# A minibinder on the surface of a DUF7710 domain

The binder covers a surface made of loops, helical segments and strands on a DUF7710 domain-containing protein from Acinetobacter. Aromatic and aliphatic side chains lie there among charged groups and accessible backbone. The 93-residue minibinder meets them with its strands, its loops and a helix.

Target sequence: MNSHNSIFIFKAENAALTSAVFSSFESMCDWIQKYYLSGMVIEYPLDVSSYDWAVENGYFARKSPIDSAPIFIASFVSAYQKQWHFKHGEILEEITEENQQ

Starting binder: GKPYTKLDVKVDIELNEDGKISSLKTFASVELPNGEKKVIVPPMATDKPLSNKRGIFILKRIIKSFKNALKEYDSEEIEEAIEELEDVLEELQ

This is the structural model for those sequences.
């Protein structure tokens, strides 16, 4: 996450809310494996919003009025944040093949 | 009667010369009868080119979000967004 520490947030399949935050991916994976959990893990920068992180790092540019609206900013996630889909304790899919060798 | 007074749907996708997604912005919200706004498809966006594998993964997630929103808010605009997204997904595959 460039100049920010990374954290990992888990949202269970079909859940309305996130339920776990870890400072390392290994610890998140260990926890998910322990209980055979299914859900999404997304990497976030610590102490900066996904929106501000994306703008700061050139992953998103404001082009229209909606791009600066509070409702858009408040719920924004960048397509360039690393994400993993876990199913029954194991990674089923991930979107960061360029970032995970 | 509709359960909303206004629907905003945004699907902006650009492909580059290599056929990869070069920019992406998807978002949907409703204005409820009481005037409150509710996000029904969270914003997913980037202006940095996506590999086809990343693009395919992201599009599948966005399509699922729009399909879930369609179950709650029957809308031709949401149906059209799903169609557009599925067309782009087919292009990458």
């Amino acid at each position: 996450m460039n100049s920010h520490n990374s954290i990992f947030i888990f949202k269970a399949e079909n859940a309305a809310l996130t339920s776990a935050v870890f400072s390392s991916f290994e610890s998140m994976c260990d926890w998910i494996q322990k209980y055979y959990l299914s859900g999404m893990v997304i990497e976030y920068p610590l102490d900066v919003s996904s929106y501000d992180w994306a703008v700061e790092n050139g992953y998103f540019a404001r082009k229209s009025p909606i791009d600066s609206a509070p409702i858009f900013i408040a719920s924004f996630v960048s397509a360039y944040q690393k994400q993993w889909h876990f199913k029954h304790g194991e990674i089923l899919e991930e979107i960061t093949e360029e970032n995970q060798q | 009667g509709k359960p909303y007074t206004k629907l905003d749907v945004k699907v902006d996708i650009e492909l580059n010369e290599d056929g990869k997604i070069s920019s992406l912005k998807t978002f949907a919200s409703v204005e409820l009868p009481n005037g409150e706004k509710k996000v029904i498809v969270p914003p997913m966006a980037t202006d940095k080119p996506l590999s086809n594998k990343r693009g395919i993964f992201i599009l599948k997630r966005i399509i699922k979000s729009f399909k879930n929103a369609l179950k709650e808010y029957d809308s031709e605009e949401i149906e059209e967004a799903i169609e557009e997204l599925e067309d782009v997904l087919e292009e990458l595959q």

All structures here, and all gains, losses and ties, are computed rather than measured. Each mutant is made from the incumbent, the best design so far, and compared with it. Changed residues always belong to the binder, and their contact partners to the target.

## 1. Ser29Phe/Met44Arg

Ser29 only grazes target Ile71, while Met44 rests against Val77 and Ala79. This pair of changes is predicted to outperform the starting design, and the mutant becomes the incumbent.

Phe29 reaches Ile66, Ile71 and Phe72. Arg44 keeps Val77 and hydrogen-bonds to Gln83, although binder Ala45 loses its backbone bond to Ala79. Covering a hydrophobic patch with a ring plausibly helps, but either change could supply the gain.

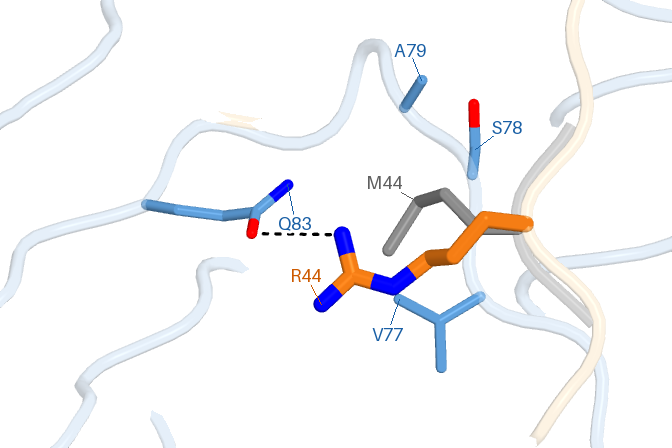
Met44Arg beside target Val77, Ser78, Ala79 and Gln83, with the old side chain gray, the new one orange and target residues blue. These views use one predicted model apiece and draw its polar contacts as dashes; a bond that most other predictions lack is treated as absent in the text.

## 2. Phe29Tyr/Pro43Leu/Ile58Ala/Arg61Lys

Phe29 covers the hydrophobic patch. Pro43 nestles against target Phe72, Ser75 and Phe76, with a backbone bond to Val77. Ile58 touches Ala79 and Ile95, and Arg61 touches Met40. The mutant's modelled grip is far looser, so the incumbent stays.

No reliable bound structure emerges. Losing proline's rigidity or isoleucine's bulk could matter, but the changes cannot be separated.

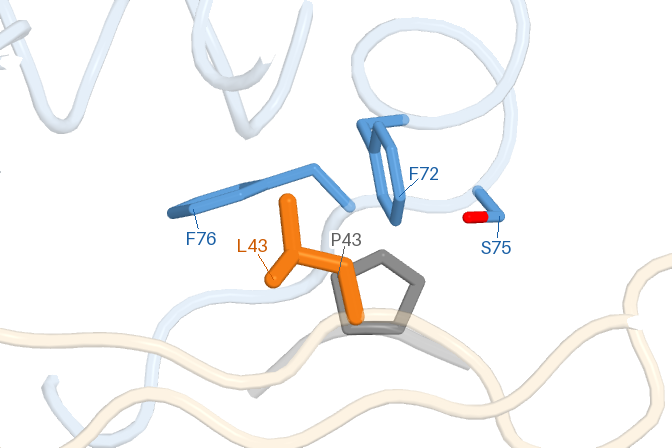
Pro43Leu beside target Phe72, Ser75 and Phe76.

## 3. Asp8Glu/Ala45Asp/Asp47Met/Phe57Tyr

Asp8 skims target Ile66, and Ala45 touches Phe60. Asp47 bonds to the backbone of Tyr59 and Ala61 and pairs with Lys63, while Phe57 lies across strand residues including Met40 and Ile95. These changes would seem to leave predicted affinity far lower, and they are discarded.

The binder's placement becomes uncertain. A charge beside Phe60 and the removal of Asp47's carboxylate are both plausible costs.

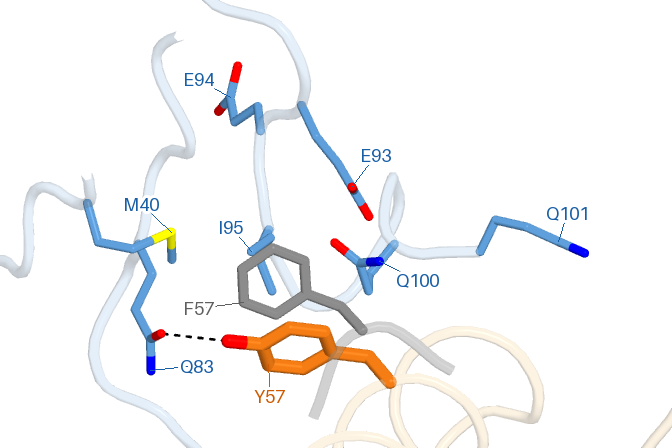
Phe57Tyr among target Met40, Gln83, Glu93, Glu94 and Ile95.

## 4. Phe27Arg/Arg54Val

Phe27 contacts target Ile66 and Phe72. Arg54 lies along Tyr80 and Ile95 and bonds to the Ala79 backbone. With these changes, the binder is expected to bind far less avidly, and neither is kept.

The complex cannot be modelled with confidence. Arginine may suit the nonpolar patch poorly, and valine may be too short to reach Tyr80.

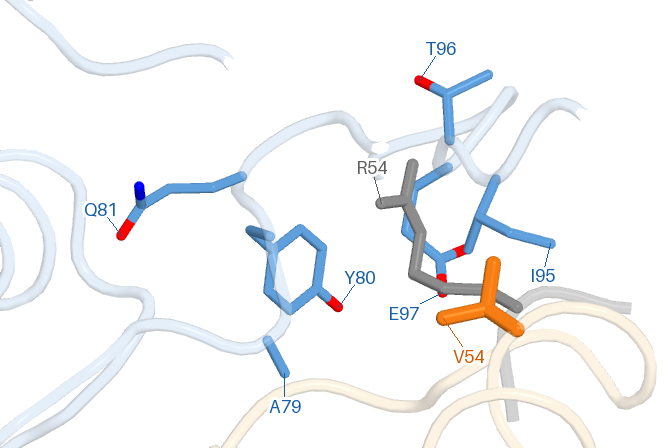
Arg54Val near target Ala79, Tyr80 and Ile95.

## 5. Phe27Tyr/Lys37Glu

Phe27 sits against target Ile66 and Phe72, while Lys37 hardly reaches Ile71. By prediction, this mutant may well bind about as tightly as the incumbent, which remains in place.

Tyr27 preserves the ring contacts, Glu37 stays peripheral, and binder Lys64 gains a salt bridge to Glu13. The added hydroxyl appears tolerable.

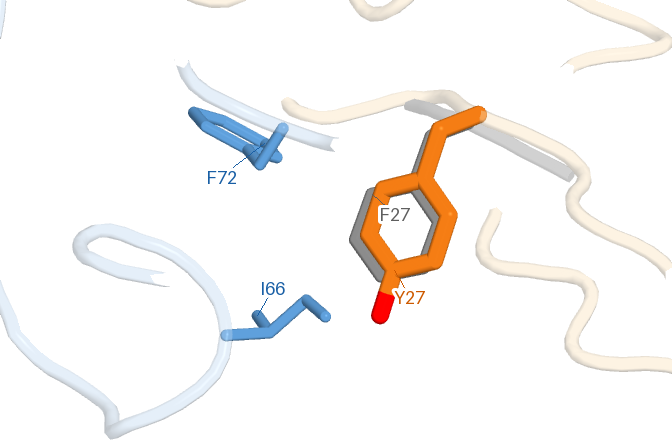
Phe27Tyr beside target Ile66 and Phe72.

## 6. Lys25Arg/Arg61Lys

Lys25 hydrogen-bonds to target Ser64, pairs with Asp67 and leans on Phe72. Arg61 touches Met40. Given these changes, binding is expected to diminish, and the incumbent stands.

Lys61 retains Met40. Arg25 keeps Asp67 but trades Ser64 and Phe72 for Phe60, the Ala61 backbone and Lys63. Repulsion from that lysine may contribute to the decline, despite new bonds from binder Ser51 and Arg54 to Glu98.

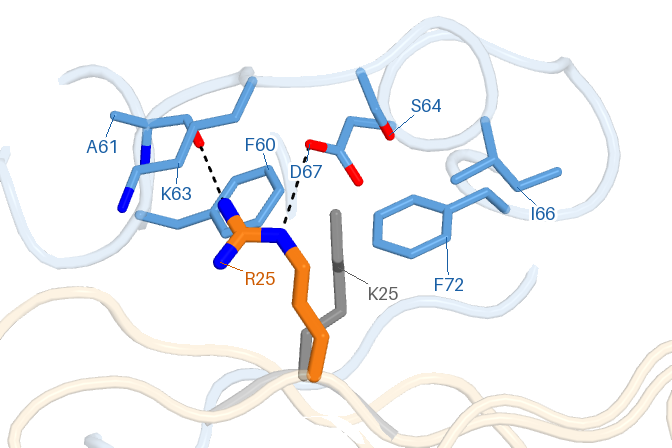
Lys25Arg among target Phe60, Lys63, Ser64, Asp67 and Phe72.

## 7. Phe29Gly/Arg54Gln

Phe29 spans target Ile66, Ile71 and Phe72, and Arg54 engages Ala79, Tyr80 and Ile95. In computed binding, the mutant underperforms the incumbent by a wide margin and is set aside.

No dependable arrangement is found. Glycine removes the ring and generally destabilizes strands, a likely cost, though Gln54 may contribute.

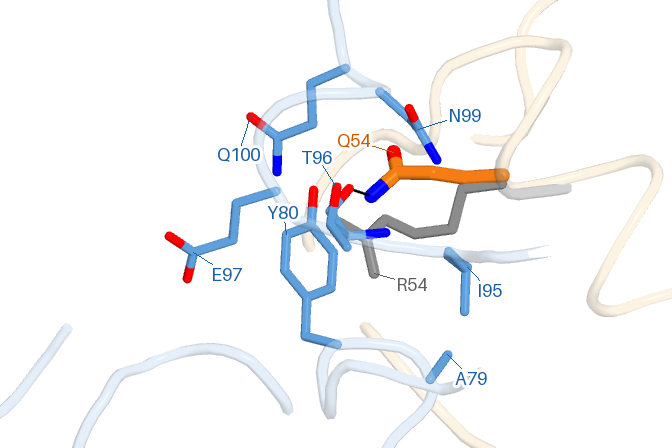
Arg54Gln near target Ala79, Tyr80, Ile95 and Thr96.

## 8. Val39Ala/Arg61Gln/Lys64Arg/Lys71Glu

Val39 touches target Ile71 and Ser75, and Arg61 touches Met40. Lys64 brushes Glu13 and Asn14, while Lys71 has no lasting partner. The predicted grip is scarcely tighter or looser than before, and the incumbent is retained.

Ala39 keeps Ile71, and binder Pro42 takes up Ser75. Gln61 only skims Met40, and Arg64 and Glu71 lack steady contacts. Binder Arg44 gains a bond to the Val77 backbone as Lys25 loses Ser64. These shifts may offset one another.

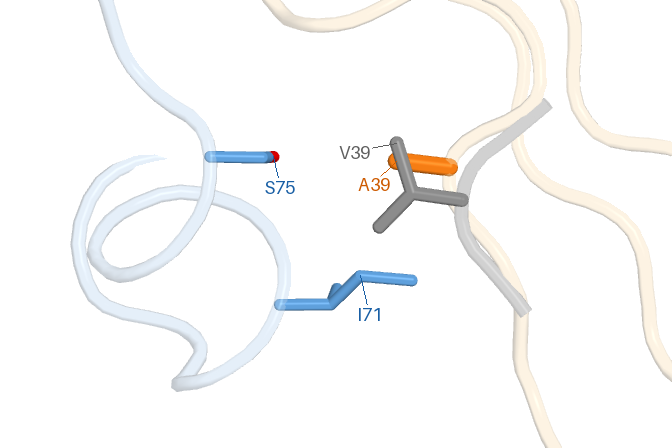
Val39Ala beside target Ile71 and Ser75.

## 9. Ala45Met/Arg61Asn

Ala45 sits against target Phe60, and Arg61 against Met40. The pair appears to leave computed affinity much lower and is dropped.

Met45 reaches Phe60 and Phe72, while Asn61 nearly leaves Met40. Binder Lys25, Arg44 and Lys60 lose their interactions with Phe72, Gln83 and Glu93, respectively. Since mutant 8 tolerates a weakened Met40 contact, crowding by methionine is the likelier cause.

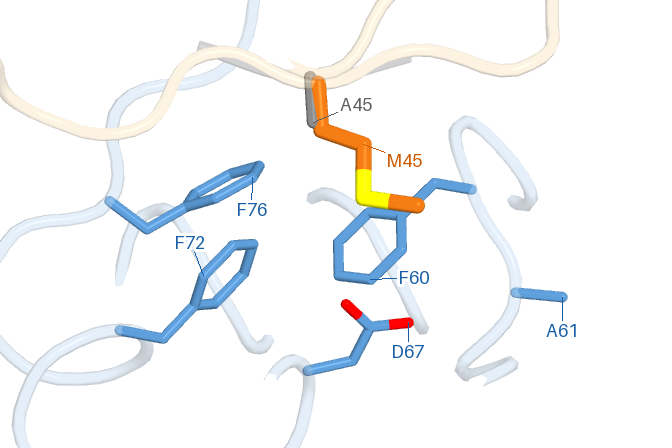
Ala45Met among target Phe60, Phe72 and Phe76.

## 10. Phe27Asn/Asn52Phe

Phe27 covers target Ile66 and Phe72, whereas Asn52 just brushes Gln101. With both changed, the modelled binder may well bind less avidly, so the incumbent continues.

Asn27 only grazes Phe72, and Phe52 finds no steady partner. The lost ring packing probably outweighs a new salt bridge from binder Lys64 to Glu13.

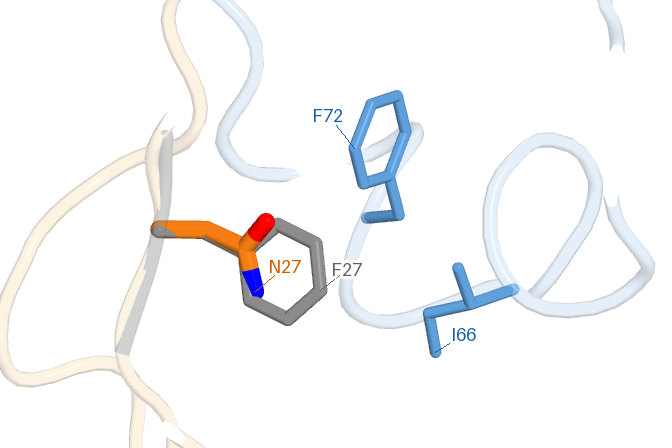
Phe27Asn beside target Ile66 and Phe72.

## 11. Val39Ala/Arg54Met

Val39 contacts target Ile71 and Ser75. Arg54 contacts Tyr80 and Ile95 and bonds to Ala79. This mutant is predicted to bind about as tightly as the incumbent and does not replace it.

Ala39 holds Ile71, binder Pro42 again picks up Ser75, and binder Lys25 loses Ser64. Met54 retains only Tyr80, suggesting that neither the charge nor the hydrogen bond at position 54 is essential.

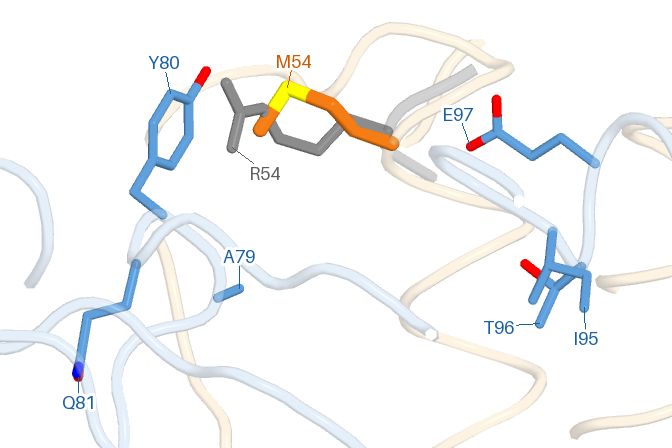
Arg54Met near target Ala79, Tyr80 and Ile95.

## 12. Phe29Gln/Lys48Ile/Leu50Phe/Arg54Lys

Phe29 occupies the hydrophobic patch, while Lys48, Leu50 and Arg54 gather around target Tyr80. Given these changes, greatly diminished binding is expected, and none is carried forward.

Ile48, Phe50 and Lys54 all still touch Tyr80, with Ile48 adding a backbone bond and Phe50 reaching Ala79. Gln29, however, merely skims Ile71, making the uncovered patch the leading suspect.

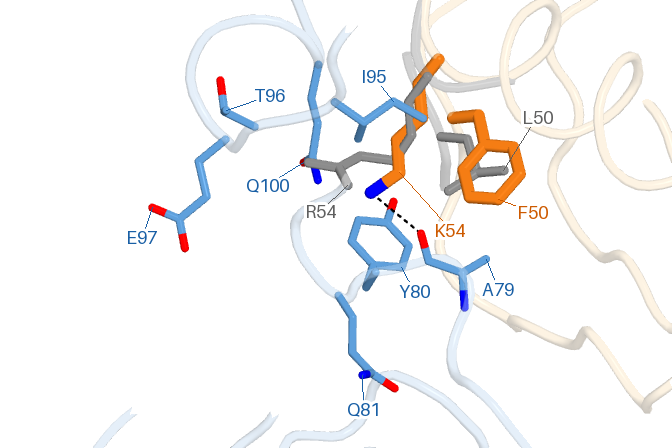
Arg54Lys and Leu50Phe near target Ala79, Tyr80 and Ile95.

## 13. Phe27Tyr/Lys37Glu/Lys38Glu/Val39Ala

Phe27 touches target Ile66 and Phe72, both lysines graze Ile71, and Val39 meets Ile71 and Ser75. This set outperforms the incumbent in predicted binding, and all four changes are carried forward.

Tyr27 keeps both partners, Ala39 keeps Ile71, and the glutamates remain marginal. Binder Pro42 gains Ser75, and Lys64 pairs with target Glu13. Only Lys38Glu is absent from the earlier neutral mutants, but the combination is also new, and the contacts do not explain the gain.

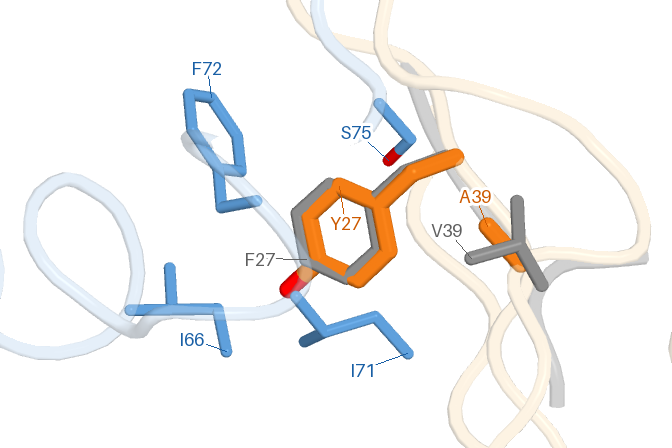
Phe27Tyr and Val39Ala beside target Ile66, Ile71, Phe72 and Ser75.

## 14. Arg44Ser/Leu50Ala

Arg44 lies against target Val77, and Leu50 against Tyr80. The mutant's computed grip is looser, so both original residues stay.

Ser44 and Ala50 make only glancing contacts, and binder Ile58 loses Ile95. A new backbone bond from binder Lys48 to Tyr80 apparently cannot replace the packing of the longer side chains.

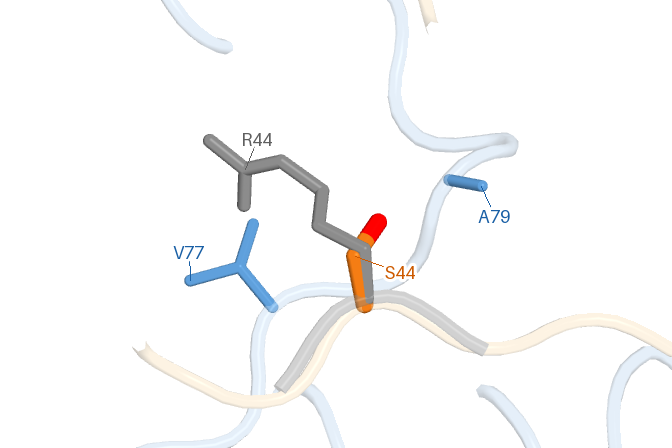
Arg44Ser beside target Val77 and Ala79.

## 15. Phe29Trp/Arg44Asp

Phe29 contacts target Ile66, Ile71 and Phe72, and Arg44 contacts Val77. These changes would seem to leave modelled affinity far lower, and the incumbent holds.

Trp29 retains only Ile71, and Asp44 scarcely meets the target. Binder Thr46 and Arg61 lose Ala79 and Met40, respectively. The larger ring may fit poorly, the short acid may pack poorly, or both.

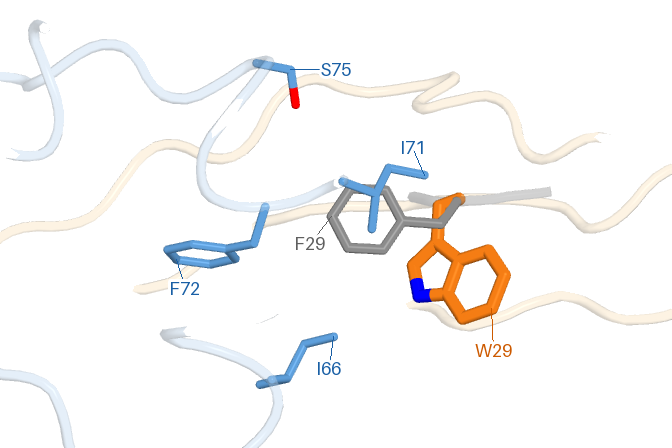
Phe29Trp beside target Ile66, Ile71, Phe72 and Ser75.

## 16. Lys10Gly/Glu14Lys

Lys10 and Glu14 lie in the binder's first strand, without steady target contacts. With these changes, the binder is predicted to bind more avidly and becomes the incumbent.

Neither new residue engages the target. Binder Lys25 gains Phe60, Glu37 settles against Ile71, and Arg44 bonds to the Val77 backbone. Meanwhile binder Tyr27 loses Phe72, and Pro49 and Arg54 lose hydrogen bonds to the target. An indirect effect on the fold is possible, but the contacts give no clear reason.

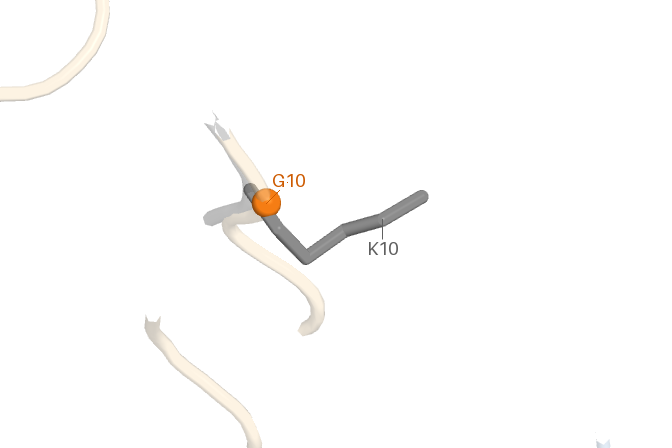
Lys10Gly, with no target residue close enough to be drawn.

## The resulting design

Mutant 16 is the best overall, with a confidently modelled interface and far better predicted binding than the start. It carries Lys10Gly/Glu14Lys/Phe27Tyr/Ser29Phe/Lys37Glu/Lys38Glu/Val39Ala/Met44Arg.

Final binder: GKPYTKLDVGVDIKLNEDGKISSLKTYAFVELPNGEEEAIVPPRATDKPLSNKRGIFILKRIIKSFKNALKEYDSEEIEEAIEELEDVLEELQ

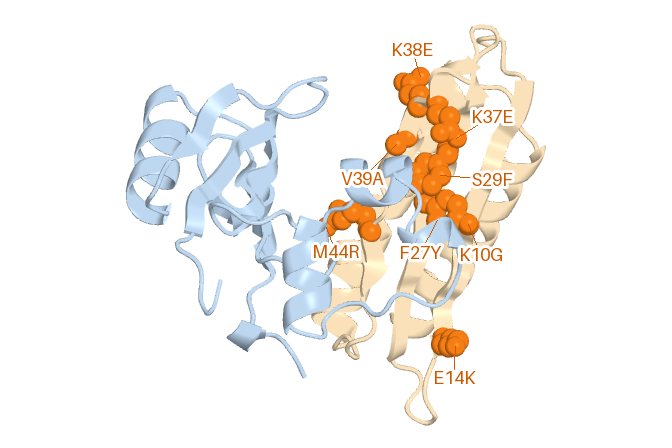
The final complex, with the target pale blue, the binder pale orange and side chains that differ from the start as orange spheres.

## What this target wants

The predictions favor aromatic cover for target Ile66, Ile71 and Phe72, with phenylalanine at binder position 29 and phenylalanine or tyrosine at 27. Along the neighboring target loops, they favor the backbone bonds of binder Pro43, Ala45 and Asp47, a long side chain such as arginine at 44, and a small one at 45. Binder Lys25 and Asp47 complement the charges of target Asp67 and Lys63.

The favored design also sets Leu50 and Arg54 against target Tyr80, and Phe57 across the strands bearing target Met40 and Ile95. Methionine at 54, alanine at 39 and glutamine at 61 appear tolerable.

The cautions are inferences, because every mutant combines changes. The predictions disfavor replacing binder Phe29, even with another aromatic, removing the ring at 27, adding bulk or charge at 45, shortening 44 and 50 together, and placing arginine at 25 beside target Lys63.